The binder covers a patch of β-sheet, with its bordering loops and the edge of a helix, on a protein annotated as aspartate-semialdehyde dehydrogenase from Alphaproteobacteria.

Target sequence: MNIWNFDLRSLAAASILILSACSAEPSKDAGSADETTPEQNGAAPSTGSDAAVQSDAVLAVDGEGLRLFNPTSGSASPIPFGRPQADVLAPLERMRGPAGQGVNQDCGAGPVEYASWPDGLSLVFQDGRFAGWGLDGRAAGALTTASGIGPGSTRAALDAVYGDVRVTRTSLGNEFSAGSFSGVLDGPNATSLITDMWAGTSCVAR

The starting binder is a 114-residue nanobody: QVQLVESGGGLVQVGGSLRLSCVVSGSEPGHGGIGWYRQAPGKRREMVADINLFGFINYAGSVKGRFTISRDNAKKTSYLQMNNVKPEDTGVYYCRLASGNTYWGQGTQVTVSS

Predicted structure:
Amino acid sequence: MNIWNFDLRSLAAASILILSACSAEPSKDAGSADETTPEQNGAAPSTGSDAAVQSDAVLAVDGEGLRLFNPTSGSASPIPFGRPQADVLAPLERMRGPAGQGVNQDCGAGPVEYASWPDGLSLVFQDGRFAGWGLDGRAAGALTTASGIGPGSTRAALDAVYGDVRVTRTSLGNEFSAGSFSGVLDGPNATSLITDMWAGTSCVAR
Amino acid sequence: QVQLVESGGGLVQVGGSLRLSCVVSGSEPGHGGIGWYRQAPGKRREMVADINLFGFINYAGSVKGRFTISRDNAKKTSYLQMNNVKPEDTGVYYCRLASGNTYWGQGTQVTVSS
Repeated sequence: MNIWNFDLRSLAAASILILSACSAEPSKDAGSADETTPEQNGAAPSTGSDAAVQSDAVLAVDGEGLRLFNPTSGSASPIPFGRPQADVLAPLERMRGPAGQGVNQDCGAGPVEYASWPDGLSLVFQDGRFAGWGLDGRAAGALTTASGIGPGSTRAALDAVYGDVRVTRTSLGNEFSAGSFSGVLDGPNATSLITDMWAGTSCVAR
Repeated sequence: QVQLVESGGGLVQVGGSLRLSCVVSGSEPGHGGIGWYRQAPGKRREMVADINLFGFINYAGSVKGRFTISRDNAKKTSYLQMNNVKPEDTGVYYCRLASGNTYWGQGTQVTVSS
């Protein structure tokens, strides 16, 4: 984990280089989540009981909704757009704590209900169904696609995963599309960072 | 480089109101999430309210119904309207922008007196 929050004025010390820490230092702080090795006890597979639903599941985003990944079993369960609101919100609130909920009457797609968490995840519901999600920079280092793309990722990392990223200047700045999700970069360069991402209904105003 | 400057802090009586402002200046960081955090003496910094690019808002339970966050993207400014303040609202209030990087202001002191 690169330490943000403790740097008053992150002087970008592009401390380049000289330090030939030339060996395979992982460039990214990957250790923000605890790296506890899963304890394994060769138990028979349990059907019907989610192994530690509230503690082991990892949430990811994708262009068609959300995905719950269970690192113990290696399985992934999709949560696609169109699912009834209660079937999405209830399990996520058990996992993440209560969301702040509200209505956005001014959404360009018409009024929506939303649920949002302080770590930067938001969900959009329309007509009682899951319609979209959004991530902002609070999710950096924590919430990503299954391939690890999220707020704080570079344009270069985005390009390495998605073969057809398009970037257009809009009133949001450097807006990109990458398959079925979109977002904003904080500049035009390969080192520029994703600041926001979304898929489905977003309420982003241009 | 991006800078955040809070203003509007000061002394306010219990039950009174105060409006804090956070102006974001500098480069083009995108939009990100803008939040207000506070730190009372001897306590950890805690979230008070945040608002994202999509206009979705969260409040800490202790301030819900009394504080209102808003943002004006044209002025690159976030506001925290503090109504019906209580002694436990005393502390240094910090603005945070979580975009590609995380940026903090230097803080503005709010003191609630009886």

All structures and effects on binding here are computational predictions, not measurements. Numbering runs sequentially along each chain and follows no antibody scheme. Every binder residue named below is numbered 100 or lower, and every target residue above 100. Each candidate is compared with the parent, the best design so far.

The binder's Gly32, in CDR1, hydrogen-bonds through its backbone to the target's Asp196, while Phe56, in CDR2, rests against Tyr114, Ser122, Val124 and Cys203. Is Gly32→Arg + Phe56→Trp predicted to give a better binder?

Result: No, predicted far worse. The binder moves, Arg32 only grazes the target, and Trp56 loses Val124 and Cys203. The larger ring may fit poorly, though neither substitution is tested alone.

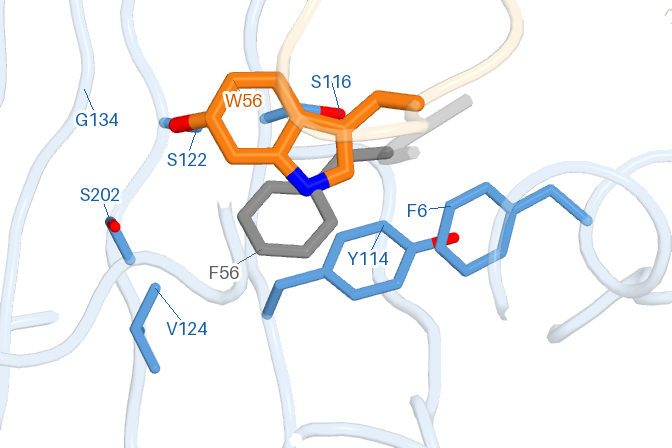
Phe56→Trp near the target's Tyr114, Ser122 and Val124, with the old side chain gray, the new one orange and target residues blue. Dashes in these pictures mark polar contacts in a single prediction; the text follows the consensus of the predictions, so the two can differ.

The binder's Glu28 forms a salt bridge with the target's Arg169, and Ser99, in CDR3, touches Thr195. Is Glu28→Ala + Ser99→Arg expected to be affinity-enhancing, affinity-reducing or affinity-neutral?

Result: Affinity-reducing, as modelled. Alanine cannot keep the salt bridge, and Arg99 merely brushes Leu172 and Asp196, probably too little compensation.

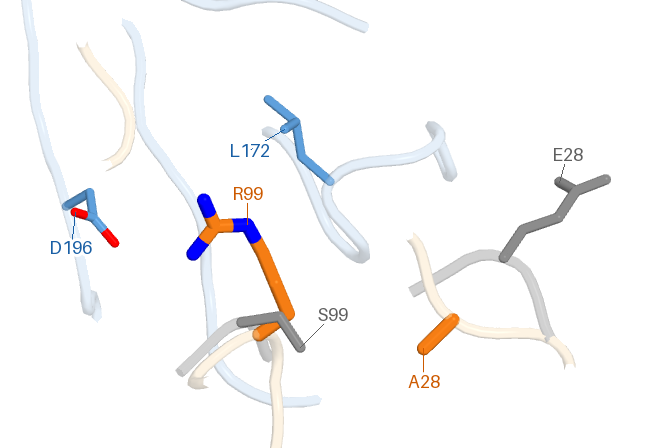
Glu28→Ala + Ser99→Arg near the target's Leu172 and Asp196, with the parent overlaid on the new placement.

The binder's Pro29 lightly touches the target's Asp186 and Thr195, and Phe56 lies against the Tyr114 patch. Does Pro29→Glu + Phe56→His weaken or strengthen predicted binding?

Result: Predicted binding weakens. Glu29 stays marginal, while His56 hydrogen-bonds to Ser122 but gives up Val124 and Cys203. A polar ring plausibly suits these nonpolar neighbours less well.

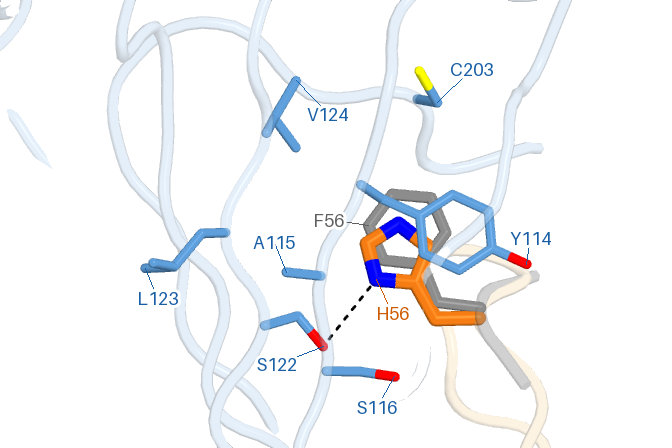
Phe56→His beside the target's Tyr114, Ser122, Val124 and Cys203.

Like Pro29, the binder's Gly100 in CDR3 only skims the target, around Asp186, Leu193 and Thr195. Which better describes Pro29→Val + Gly100→His: a stronger predicted binder than the parent, or a weaker one?

Result: Neither; it is predicted to bind about equally, and the parent stays. Val29 makes no lasting contact, while His100 hydrogen-bonds to Asp186 and meets Leu193. The binder also resettles and loses packing at the target's Gly137 and Arg138, which may offset the additions.

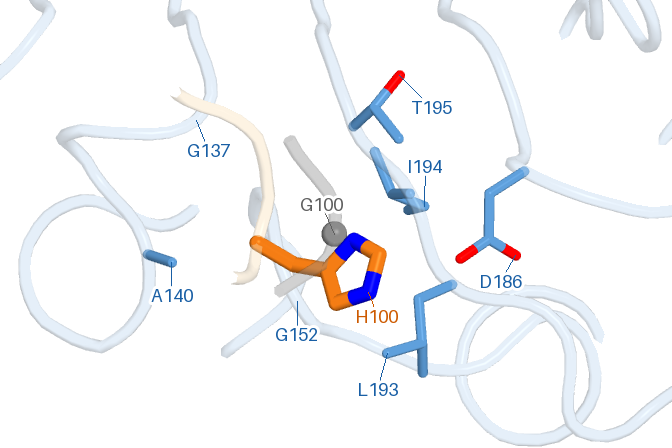
Gly100→His near the target's Asp186, Leu193 and Thr195.

The binder's Phe54, in CDR2, nestles against the target's Gly134, Trp198 and Val204, and its backbone hydrogen-bonds to Asn104, as that of Gly32 does to Asp196. In which direction does Gly32→Ser + Phe54→Ile shift computed affinity?

Result: Downward; predicted affinity drops sharply. Ser32 still bonds to Asp196, and Ile54 keeps the same packing partners, but the binder moves and the Asn104 bond disappears. A branched side chain may be a poor stand-in for the flat ring, although serine could contribute.

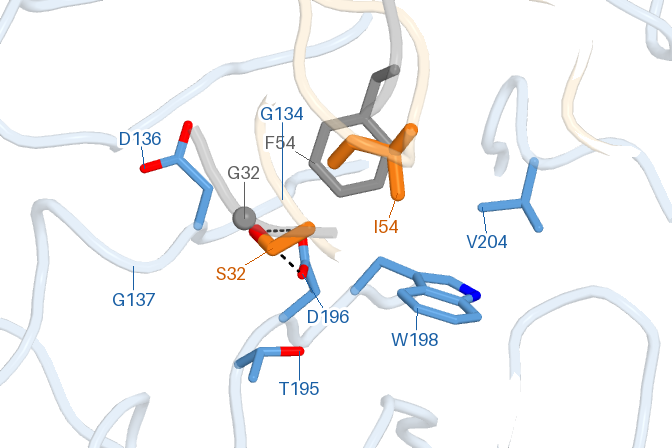
Gly32→Ser + Phe54→Ile near the target's Asp196, Trp198 and Val204.

In CDR1, Glu28 pairs with the target's Arg169, while His31 leans on Leu172 and hydrogen-bonds to its backbone. Would Glu28→Asp + His31→Ser be a gain or a loss for modelled binding?

Result: A predicted loss. Asp28 preserves the salt bridge, but Ser31 touches Val184 instead of Leu172, so the lost hold on that loop is a possible cause.

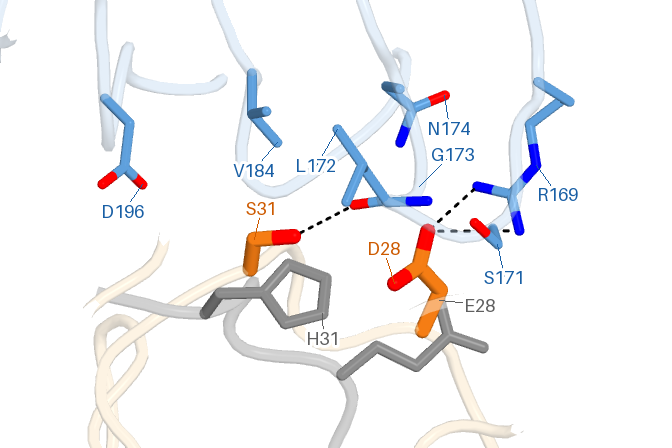
Glu28→Asp + His31→Ser near the target's Arg169, Leu172 and Val184.

The parent is still the starting design, whose Gly100 makes only glancing contact around the target's Leu193. Is Gly100→Ala predicted to give a better binder?

Result: Yes, predicted better, and it becomes the parent. Ala100 settles against Leu193, though some packing on Pro118, Gly137 and Arg138 is lost. The added methyl group probably supplies useful nonpolar contact and may stiffen CDR3.

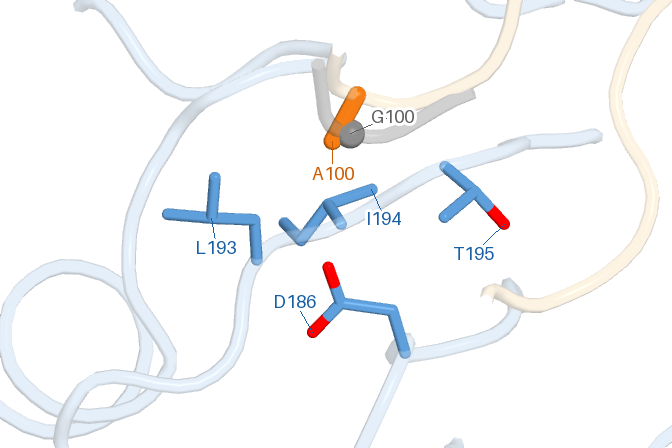
Gly100→Ala beside the target's Asp186 and Leu193.

The binder's His31 still rests on the target's Leu172 and bonds to its backbone. Should His31→Arg be classed as enhancing, reducing or neutral for predicted affinity?

Result: Predicted to be affinity-reducing. Arg31 stays against Leu172 but bonds to the backbone of Ser171 instead. This small exchange does not clearly explain the decline.

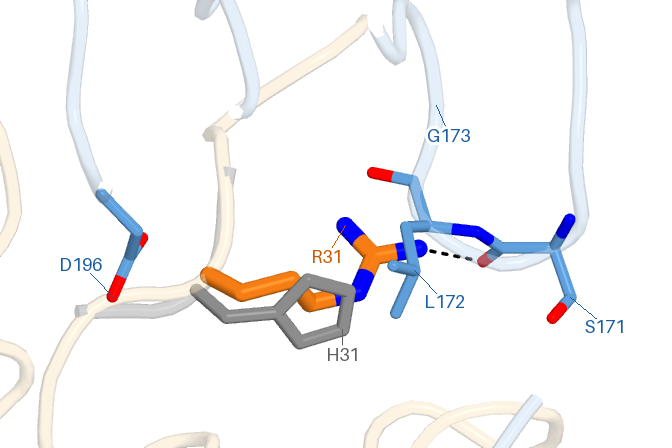
His31→Arg beside the target's Ser171 and Leu172.

The binder's Gly32 bonds to the target's Asp196, and Ala100 touches Leu193. Does Gly32→His + Ala100→His weaken or strengthen modelled binding?

Result: Modelled binding weakens greatly. His32 finds no steady partner, His100 lies against Asp186, and both the Arg169 salt bridge and a backbone bond to Gly137 vanish. Histidine at 100 was tolerated earlier, which casts suspicion on His32 without isolating it.

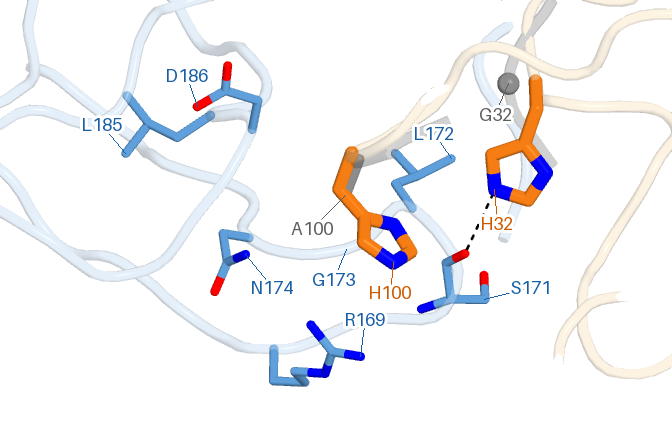
Gly32→His + Ala100→His near the target's Leu172 and Asp186, with the parent overlaid on the new placement.

The binder's Ala98, in CDR3, shares a backbone hydrogen bond with the target's Gly137 and touches Arg138, while Gly32 holds Asp196. Is Gly32→Arg + Ala98→Val better described as a stronger or a weaker predicted binder?

Result: A stronger predicted binder, and the new parent. The nanobody repositions, giving up the Arg169 salt bridge. Arg32 hydrogen-bonds to Thr195 and the Leu172 backbone, while Val98 covers Gly137 and Arg138. Arg32 found little to hold when paired with Trp56, so its value seems to depend on context.

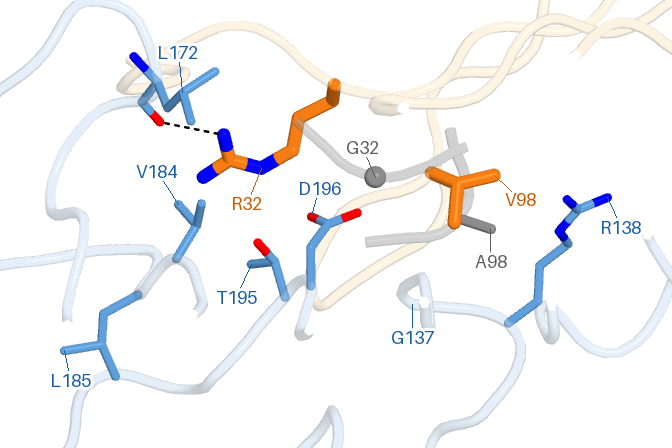
Gly32→Arg + Ala98→Val near the target's Gly137, Arg138, Leu172 and Thr195.

The binder's His31 now contacts the target's Ser171 and Leu172, while Gly33 has no steady partner. Which way does His31→Arg + Gly33→Leu move predicted affinity?

Result: Upward; computed affinity rises, and both substitutions carry forward. With the binder resettled, Arg31 hydrogen-bonds to Ser171 and the Ala205 backbone, and Leu33 reaches Asp136 and Arg138. Arg31 alone hurt an earlier parent, so the leucine or the altered placement may be what makes this pair work.

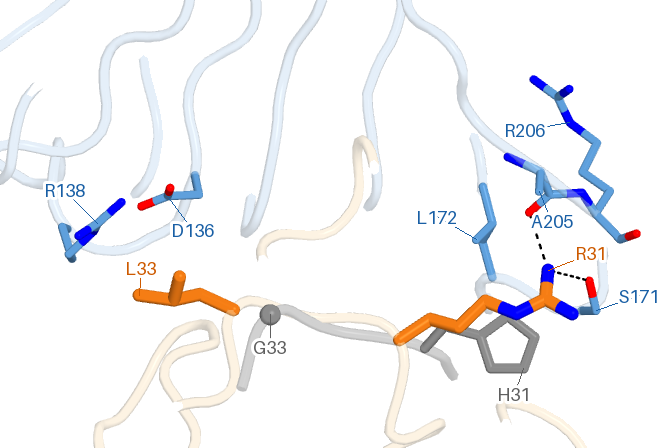
His31→Arg + Gly33→Leu near the target's Asp136, Arg138, Ser171 and Ala205.

The binder's Phe54 sits among the target's Gly134, Leu135, Trp198 and Val204, and Ala100 meets Asp186 and Leu193. Would Phe54→Tyr + Ala100→Leu be a predicted gain or loss?

Result: A large predicted loss. Tyr54 adds hydrogen bonds to the Leu135 and Met197 backbones, and Leu100 spreads onto Pro151, Ile194 and their neighbours. However, the binder's Arg31, Leu33 and Val98 lose Ala205, Asp136 and Gly137 respectively, suggesting that the extra bulk disturbs the fit elsewhere.

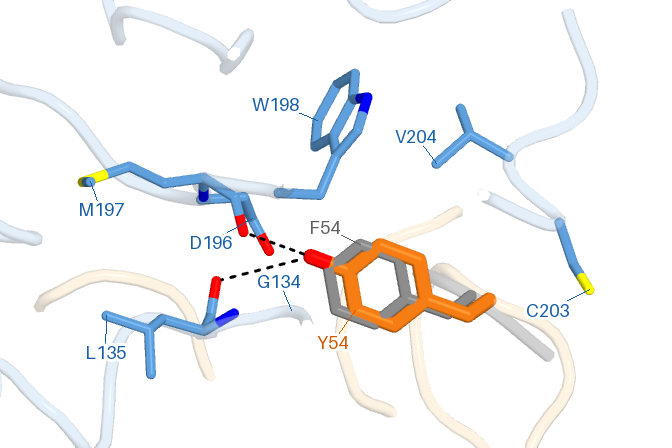
Phe54→Tyr among the target's Leu135, Met197, Trp198 and Val204.

The binder's Arg32 bonds to the target's Leu172 and Thr195 and now forms a salt bridge with Asp196. Phe56 keeps its original partners around Tyr114. Is Arg32→Met + Phe56→Leu predicted to give a better binder?

Result: No, predicted far worse. Met32 trades the polar network for contact with Val184, and Leu56 misses Val124 and Cys203. Either loss could matter.

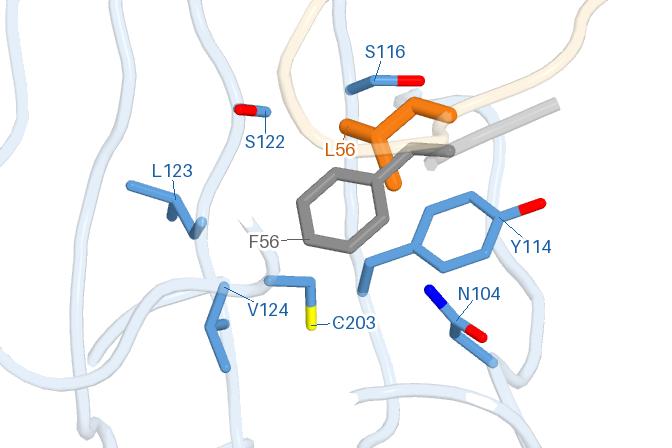
Phe56→Leu near the target's Tyr114, Val124 and Cys203.

The binder's Arg31 links the target's Ser171 and Ala205, and Leu33 lies along Asp136 and Arg138. Is Arg31→Thr + Leu33→Val expected to enhance affinity, reduce it or leave it unchanged?

Result: It is expected to reduce affinity. Val33 keeps the leucine's partners, but Thr31 makes no lasting contact, probably because it is too short. The binder's Arg32 also loses its bond to Thr195.

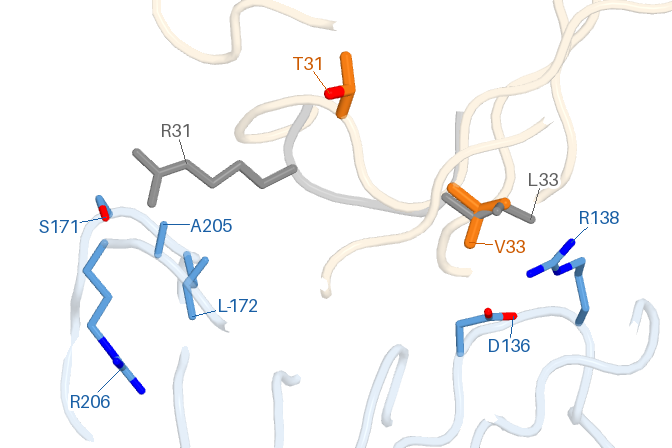
Arg31→Thr + Leu33→Val near the target's Asp136, Arg138, Ser171 and Ala205.

In the parent, Arg32 engages the target's Leu172, Thr195 and Asp196, and Phe56 spans the patch from Tyr114 to Cys203. Does Arg32→Phe + Phe56→Met weaken or strengthen computed binding?

Result: Computed binding weakens greatly. Phe32 touches Leu172, Val184 and Asp196 but offers the aspartate no opposite charge, and Met56 loses Val124 and Cys203. Nonpolar character alone appears insufficient for this pair of sites.

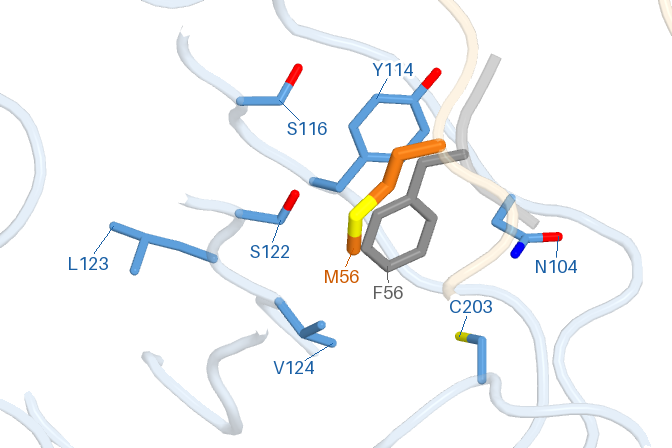
Phe56→Met near the target's Tyr114, Ser122, Val124 and Cys203.

The best design overall carries His31→Arg + Gly32→Arg + Gly33→Leu + Ala98→Val + Gly100→Ala. It is predicted to bind far better than the start, with a confidently modelled interface.

Final sequence: QVQLVESGGGLVQVGGSLRLSCVVSGSEPGRRLIGWYRQAPGKRREMVADINLFGFINYAGSVKGRFTISRDNAKKTSYLQMNNVKPEDTGVYYCRLVSANTYWGQGTQVTVSS

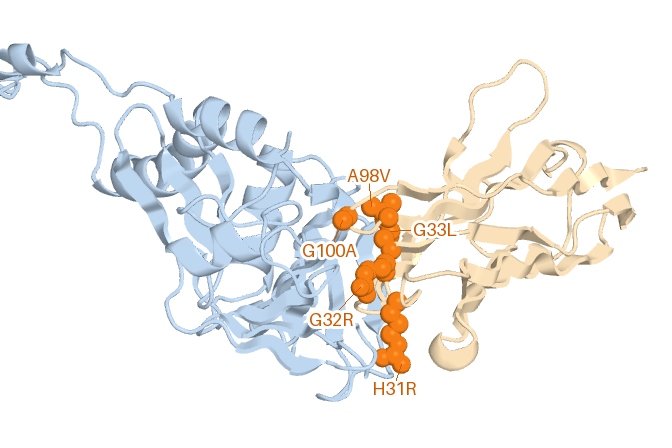
The final complex, with the target pale blue, the binder pale orange and the substituted side chains as orange spheres.

The predictions favor keeping CDR2's phenylalanines: Phe54 against the target's Trp198 and Val204, and Phe56 across Tyr114, Ser122, Val124 and Cys203. Every candidate that replaces either fares worse, though always alongside another substitution. Nearby, the binder's Asp50 and Asn52, never varied, supply polar links to Arg138 and Ser122.

In CDR1, they favor a combination of long, positive side chains and a nonpolar neighbour: Arg31 reaching the target's Ser171 and Ala205, Arg32 engaging Leu172, Thr195 and Asp196, and Leu33 beside Arg138. In CDR3, they favor compact nonpolar residues, with Val98 at the target's helix and Ala100 against Leu193. They disfavor candidates that remove the established arginines or enlarge positions 54 and 100 together, even when new contacts appear.